# Tuning a nanobody against a CTLH domain-containing protein

The target was a CTLH domain-containing protein from *Acrocarpospora corrugata*, possibly just one domain of it.

Target sequence: MAQDKAAEMLRNLVSFLRARSWNDSRRILDEHPELLYSAASDMLAIMIQDPQTTAMVYPGLSQAKRDPLLREHLGLLRRCREVGVGRAFAELEGR

Starting nanobody: QVQLVESGGGLVQAGGSLRLSCAASGSILSIFLIGWYRQAPGKERELVAAIFGRGSGTYYADSVKGRFTISRDNAKNTVYLQMNSLKPEDTAVYYCAATFLDEDFDYWGQGTQVTVSS

Computed backbone of the complex, before any changes:
């Protein structure tokens, strides 16, 4: 079954947010470059404002734990768009 | 599972308005995201607007911001797309779709044609 690119983008965004390690996060962005388009970061920015939605993404985490995690991923997507995935992750891992 | 039925499409003059409805067969609170998509002839399907099933968050494509409004009525399990200031380039088949986080596919309506004449 062919899936719409926007629908796939959302599922891949949630996979990116749920990655267990930054290595897995990098792999997901390499495999799904549409996550670097503004629609993905816009959608994530909207999710952050809505605790009921973010609770569905991270069941079992409190909002105090969800917020910094989500903002870190949003910042990472923005940095990847600015400098490229490779450089952004080198910066993240070299800190 | 959910069935989605769109309605409200039609022919309208540029500058006019239409309101699309997406009626769901079950509670929209269990749906992670309900989106309106459109596909014009010769173009790829694009997300136009979306609303999260539980929260108040909404998303709009840049081409429709300020002109389109997505909303929902939880009691009627219905999502609406109010389309104002319509332009010929808004001409497309409009689809609603429901995304559940625990499934690998979306549920789609059959589509409703919107035609904006100049």
């Amino acid at each position: 079954m062919a899936q719409d690119k926007a629908a796939e983008m959302l599922r891949n965004l949630v996979s990116f947010l749920r990655a267990r390690s930054w290595n897995d996060s990098r792999r997901i962005l390499d495999e799904h470059p549409e996550l670097l388009y503004s629609a993905a970061s816009d959608m994530l920015a909207i999710m952050i404002q809505d605790p009921q939605t973010t609770a569905m993404v991270y069941p079992g985490l409190s909002q105090a734990k969800r917020d910094p995690l989500l903002r870190e991923h949003l910042g990472l997507l923005r940095r990847c768009r600015e400098v490229g995935v490779g450089r952004a992750f080198a910066e993240l891992e070299g800190r | 599972q959910v069935q989605l039925v769109e309605s409200g499409g039609g022919l309208v003059q540029a500058g006019g308005s239409l309101r699309l409805s997406c009626a769901a067969s079950g509670s929209i609170l269990s749906i992670f995201l309900i989106g309106w998509y459109r596909q014009a002839p010769g173009k790829e399907r694009e997300l136009v607007a979306a609303i999260f099933g539980r929260g108040s968050g909404t998303y709009y494509a840049d081409s429709v911001k300020g002109r389109f409004t997505i909303s929902r009525d939880n009691a009627k399990n219905t999502v609406y797309l109010q389309m104002n200031s319509l332009k010929p380039e808004d001409t497309a088949v409009y689809y609603c779709a429901a995304t559940f986080l625990d499934e690998d596919f979306d549920y789609w309506g059959q589509g409703t044609q919107v035609t904006v004449s100049s």

All structures and binding effects here were computed, not measured.

## 1. Y59H

The binder's Tyr59 (numbered sequentially along the chain), in CDR2, lay against the target's helical residues Ala39, Asp42, Met43 and Ile46. Y59H probably left the binder holding the target less tightly. The mutant had no reliable pose. Histidine's smaller, more polar ring may have covered this largely greasy patch poorly.

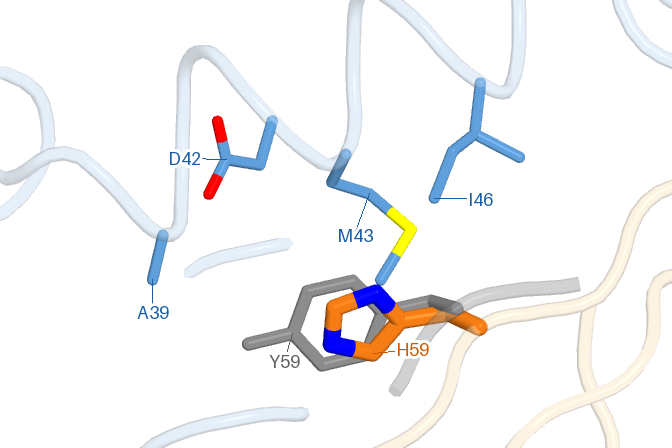
Y59H beside the target's Ala39, Asp42, Met43 and Ile46, with the old side chain gray, the new one orange and target residues blue. Only one of the repeated predictions is pictured each time, with dashes for its possible hydrogen bonds; the discussion ignores those that don't recur across predictions.

## 2. L33N

Leu33, in the binder's CDR1, touched the target's Leu10. L33N was predicted to weaken binding. No convincing pose emerged, perhaps because a polar amide is a poor partner for leucine.

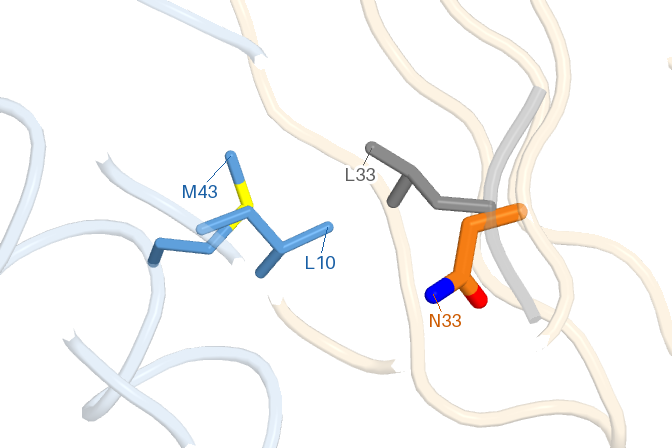
L33N laid onto the earlier design's pose, with the target's Leu10 and Met43.

## 3. S56T

Ser56, in CDR2, made a backbone hydrogen bond with the target's loop residue Asp50. With S56T, the binder was expected to grip about the same, and it was not kept. Thr56 preserved the bond, suggesting room for an extra methyl group, although the binder's Arg54 lost touch with the target's Met56.

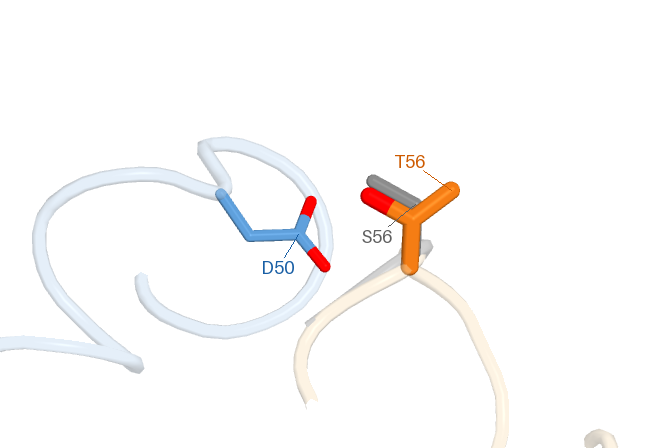
S56T with the target's Asp50.

## 4. L33D

This mutant put aspartate in place of Leu33, the binder's contact with the target's Leu10. The modelled result was looser binding, with no dependable pose. Burying a charge is costly, and both polar replacements pointed to a need for a hydrophobic side chain here.

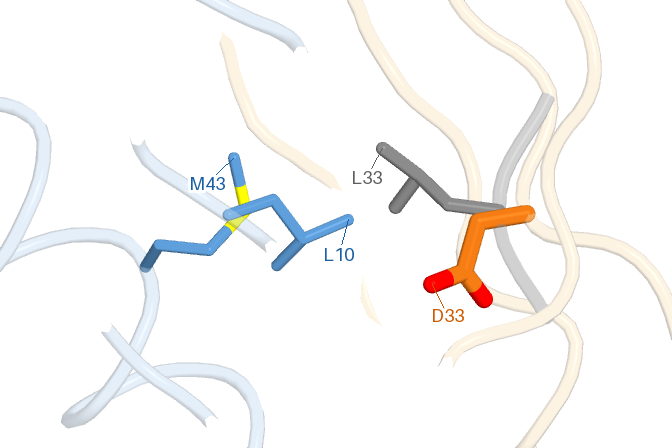
L33D laid onto the earlier design's pose, with the target's Leu10 and Met43.

## 5. F32N

Phe32, in CDR1, nestled among the target's Leu10, Met47, Thr53, Met56 and Val57. F32N weakened predicted binding. The mutant could not be placed with confidence, likely because a small polar side chain cannot fill that hydrophobic space.

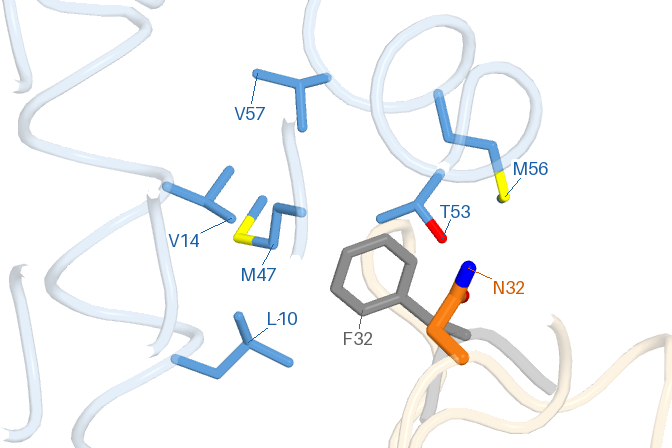
F32N with the target's Leu10, Val14, Met47, Thr53, Met56 and Val57.

## 6. F52N

Phe52, in CDR2, rested on the target's Met43, Ile46, Met47 and Thr53. With F52N, the binder's predicted grip was worse. Its pose was uncertain, plausibly because another broad nonpolar contact had gone.

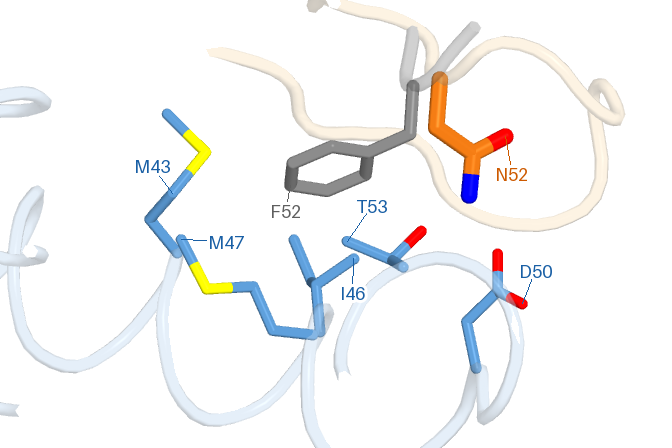
F52N laid onto the earlier design's pose, with the target's Met43, Ile46, Met47, Asp50 and Thr53.

## 7. F52V

Valine next replaced the same ring on that methionine-rich patch. F52V probably left the binder attached less tightly, again without a trustworthy pose. Being hydrophobic was apparently not enough: the position also seemed to need phenylalanine's size or flat shape.

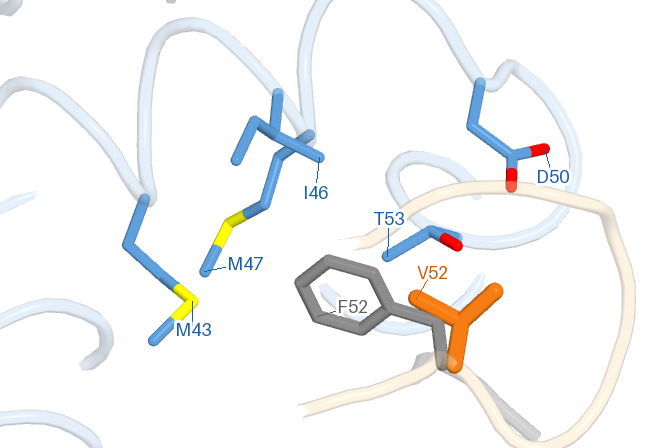
F52V laid onto the earlier design's pose, with the target's Met43, Ile46, Met47, Asp50 and Thr53.

## 8. E103D

Glu103, in CDR3, only grazed the target's Arg11. E103D had little effect on computed binding and was not adopted. Shortening a peripheral side chain while keeping its charge might well matter little, but the uncertain pose left that reading in doubt.

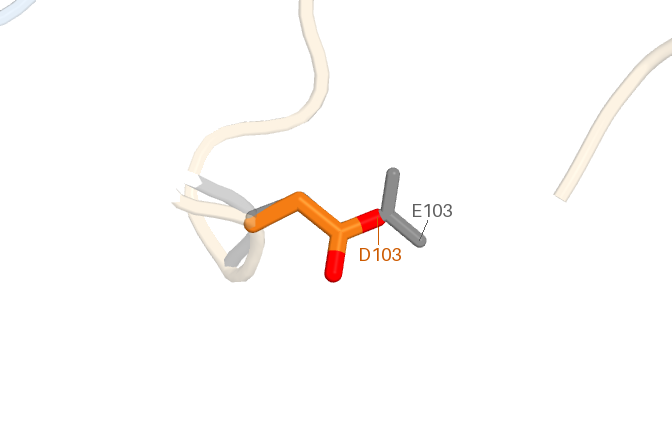
E103D, with no target residue close enough to draw.

## 9. G53A and F100R

Neither Gly53 in CDR2 nor Phe100 in CDR3 had a steady contact with the target. With G53A and F100R, the binder was predicted to grip far better, and this became the best design so far.

Arg100 made a backbone hydrogen bond with the target's Arg11. Ala53 still had no steady contact, but neighboring Arg54 gained packing against the target's Gln52 and a backbone hydrogen bond with Thr53. Alanine may have stiffened its loop, and arginine may have suited an exposed site, but neither mutation could be credited alone.

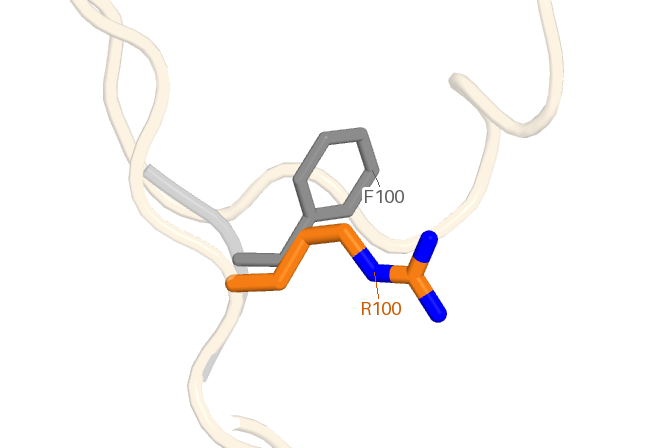
F100R, with no target residue close enough to draw.

## 10. F52Y and R54Y

In that design, the binder's Phe52 touched the target's Ile46, Met47 and Thr53, while Arg54 lay along Gln52 and Met56 and bonded with Thr53. F52Y and R54Y probably left the binder holding on far less tightly. No reliable pose remained. A buried hydroxyl at 52 or a rigid ring at 54 could have been responsible.

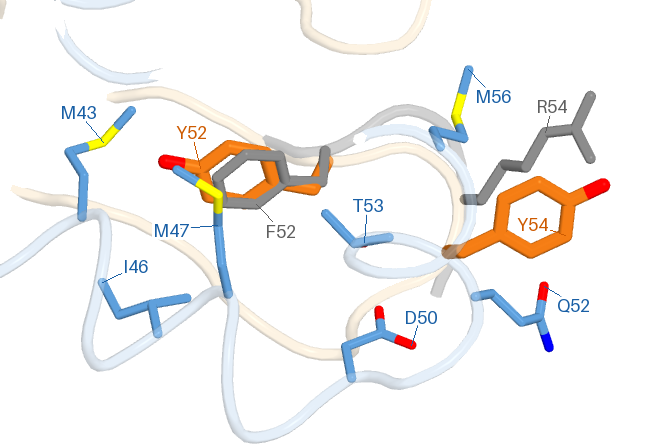
F52Y and R54Y laid onto the earlier design's pose, with the target's Met43, Ile46, Met47, Asp50, Gln52, Thr53 and Met56.

## 11. S56G

The binder's Ser56 still had its backbone hydrogen bond with the target's Asp50. S56G improved predicted binding and was carried forward.

Gly56 hardly reached Asp50, and the binder's Gly55 took over the bond. Framework Arg45 gained contact with the target's Asp4, while Arg54 lost its bond with Thr53. The loop may have settled differently, though these contacts did not clearly explain the gain.

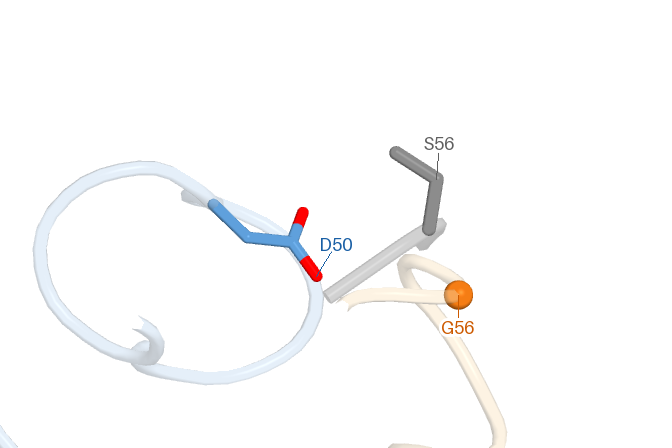
S56G with the target's Asp50.

## 12. T99M

Thr99, in CDR3, touched only the target's Leu10. With T99M, the modelled grip was better, making this the best design so far.

Met99 reached Leu10, Arg11 and Val14. The binder's Leu101 also picked up the target's Val57, while Phe32 gave up Leu10. The longer, flexible, nonpolar side chain likely covered helix surface that threonine could not reach.

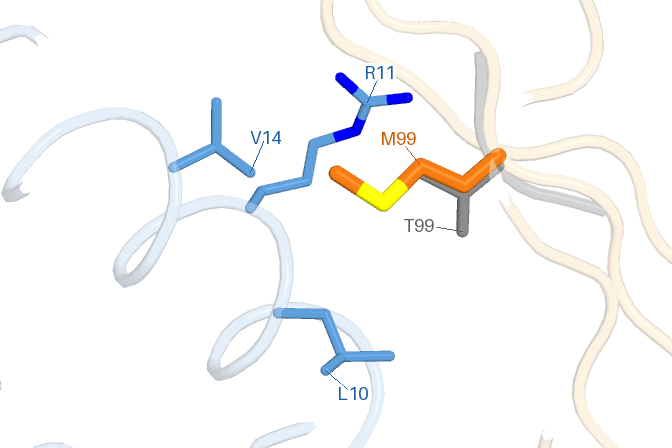
T99M with the target's Leu10, Arg11 and Val14.

## 13. F52I and R54L

The binder's Phe52 sat on the target's Met43, Ile46, Met47 and Thr53, and Arg54 on Gln52 and Met56. Together, F52I and R54L were expected to leave binding much looser.

Ile52 lost Met43 but kept the rest, and Leu54 retained both partners. The missing ring was a plausible cause, given the F52V result, but losing arginine's polar tip could also have mattered.

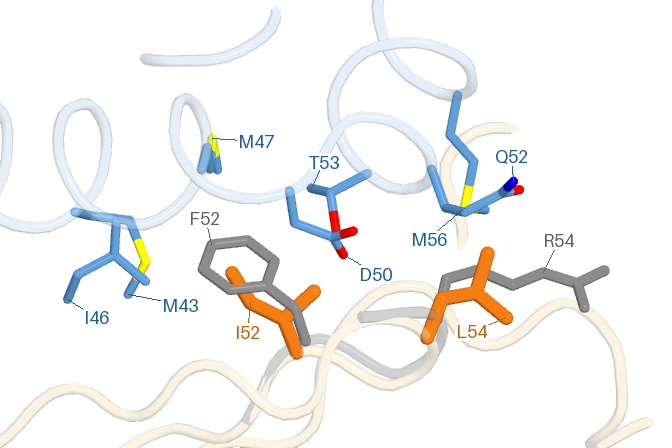
F52I and R54L with the target's Met43, Ile46, Met47, Asp50, Gln52, Thr53 and Met56.

## 14. T58I and R100K

Thr58, in CDR2, just brushed the target's Ile46, and Arg100 had its backbone hydrogen bond with Arg11. T58I and R100K made little difference to predicted binding and were not kept. Ile58 remained marginal and Lys100 preserved the bond, as might be expected when the main chain does the work.

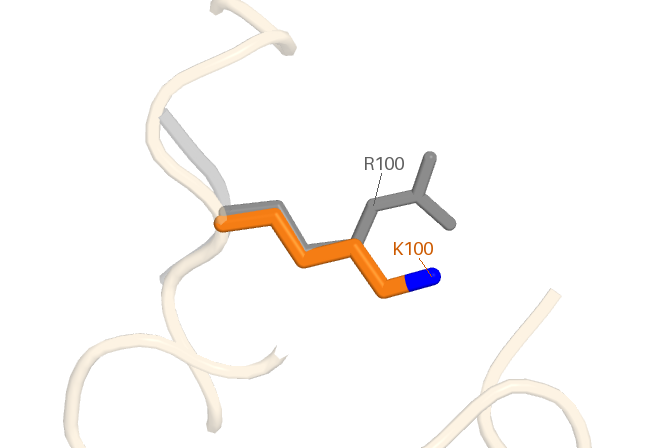
R100K, with no target residue close enough to draw.

## 15. L29S and G56R

Neither Leu29 in CDR1 nor Gly56 steadily touched the target. With L29S and G56R, the computed grip was about the same, so the best design so far stood.

Ser29 made no steady contact either. Arg56 took the backbone hydrogen bond with the target's Asp50 from Gly55, and Arg54 regained its bond with Thr53. The loop seemed able to reach Asp50 in more than one way.

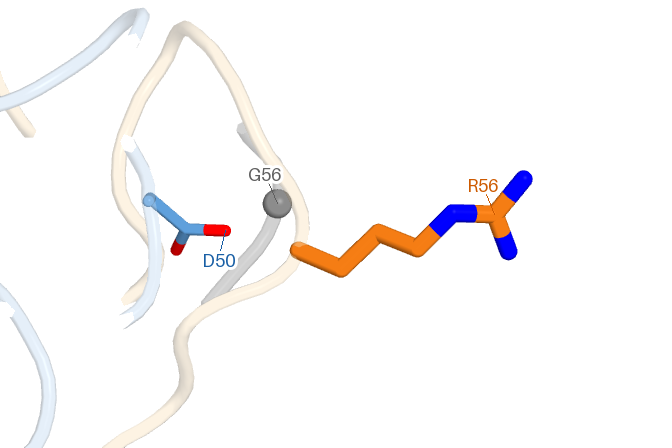
G56R with the target's Asp50.

## 16. R54G

This mutant removed the side chain of the binder's Arg54, which lay against the target's Gln52 and Met56. R54G probably left the binder holding far less tightly.

Gly54 made a backbone hydrogen bond with Asp50, but the packing was gone. Elsewhere, the binder's Tyr59 lost Ala39 and Asp42, and Tyr37 traded Ala7 for Asp4, while Leu29 bonded with Gln52 and Phe32 reached Val14. Such widespread changes suggested that arginine had helped hold the binder's orientation.

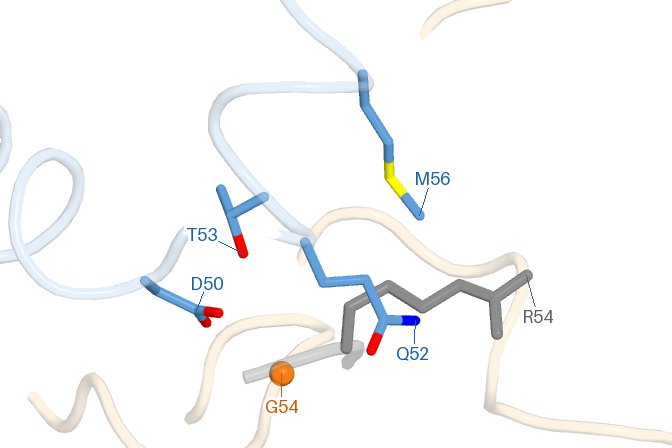
R54G with the target's Asp50, Gln52, Thr53 and Met56.

## 17. G57F

Gly57, in CDR2, made only glancing contact with the target's Ile46. G57F greatly weakened predicted binding. Phe57 touched Ile46, Gln49 and Asp50, so added contact was no guarantee of improvement. The ring may have crowded the target or strained a loop shape that needed glycine.

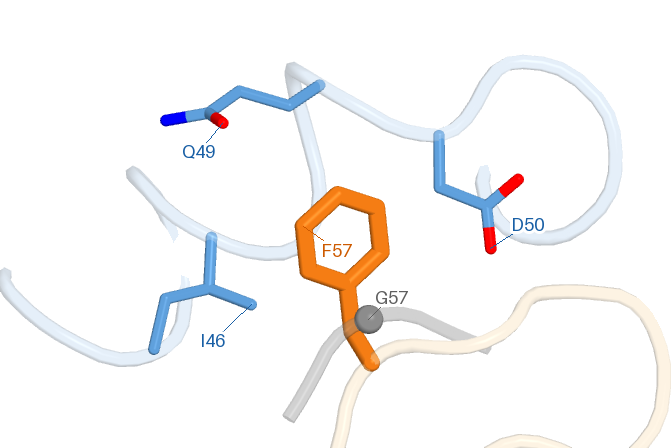
G57F with the target's Ile46, Gln49 and Asp50.

## The final design

The best design overall carried G53A, S56G, T99M and F100R. It was predicted to bind far better than the starting nanobody, with a confidently modelled interface.

Final sequence: QVQLVESGGGLVQAGGSLRLSCAASGSILSIFLIGWYRQAPGKERELVAAIFARGGGTYYADSVKGRFTISRDNAKNTVYLQMNSLKPEDTAVYYCAAMRLDEDFDYWGQGTQVTVSS

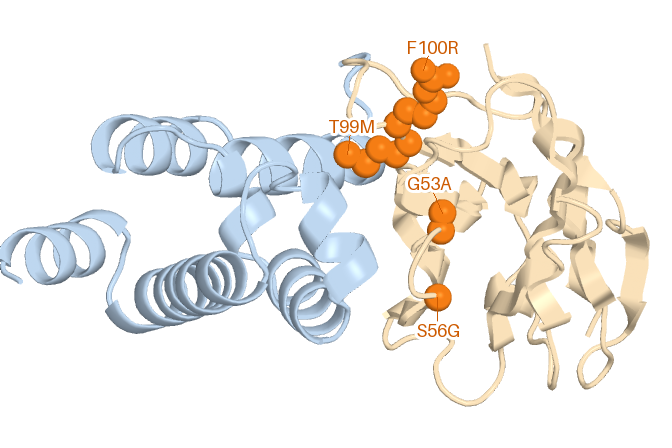
The final complex, with the target pale blue, the binder pale orange and the side chains that differ from the start as orange spheres.

## What this target wants

The predictions favored broad hydrophobic coverage of the target's helices. The binder's Phe32 and Phe52 covered the patch around Met47 and Thr53, Tyr59 lay over Met43 and Ile46, and Leu33 met Leu10. Methionine at 99 extended that coverage to Val14, which Leu101 also touched.

Polar contacts completed the modelled interface. The target's Arg11 formed a salt bridge with the binder's Asp106 and backbone hydrogen bonds with Arg100, Glu103 and Phe105. The target's Asp4 paired with Arg45, and Asp50 with Gly55. In CDR2, the predictions favored arginine at 54 and glycine at 57, while 56 was more tolerant.

They argued against shrinking the aromatic rings at 32, 52 and 59, putting polar groups at 32, 33 or 52, stripping the side chain from 54, or adding a bulky ring at 57.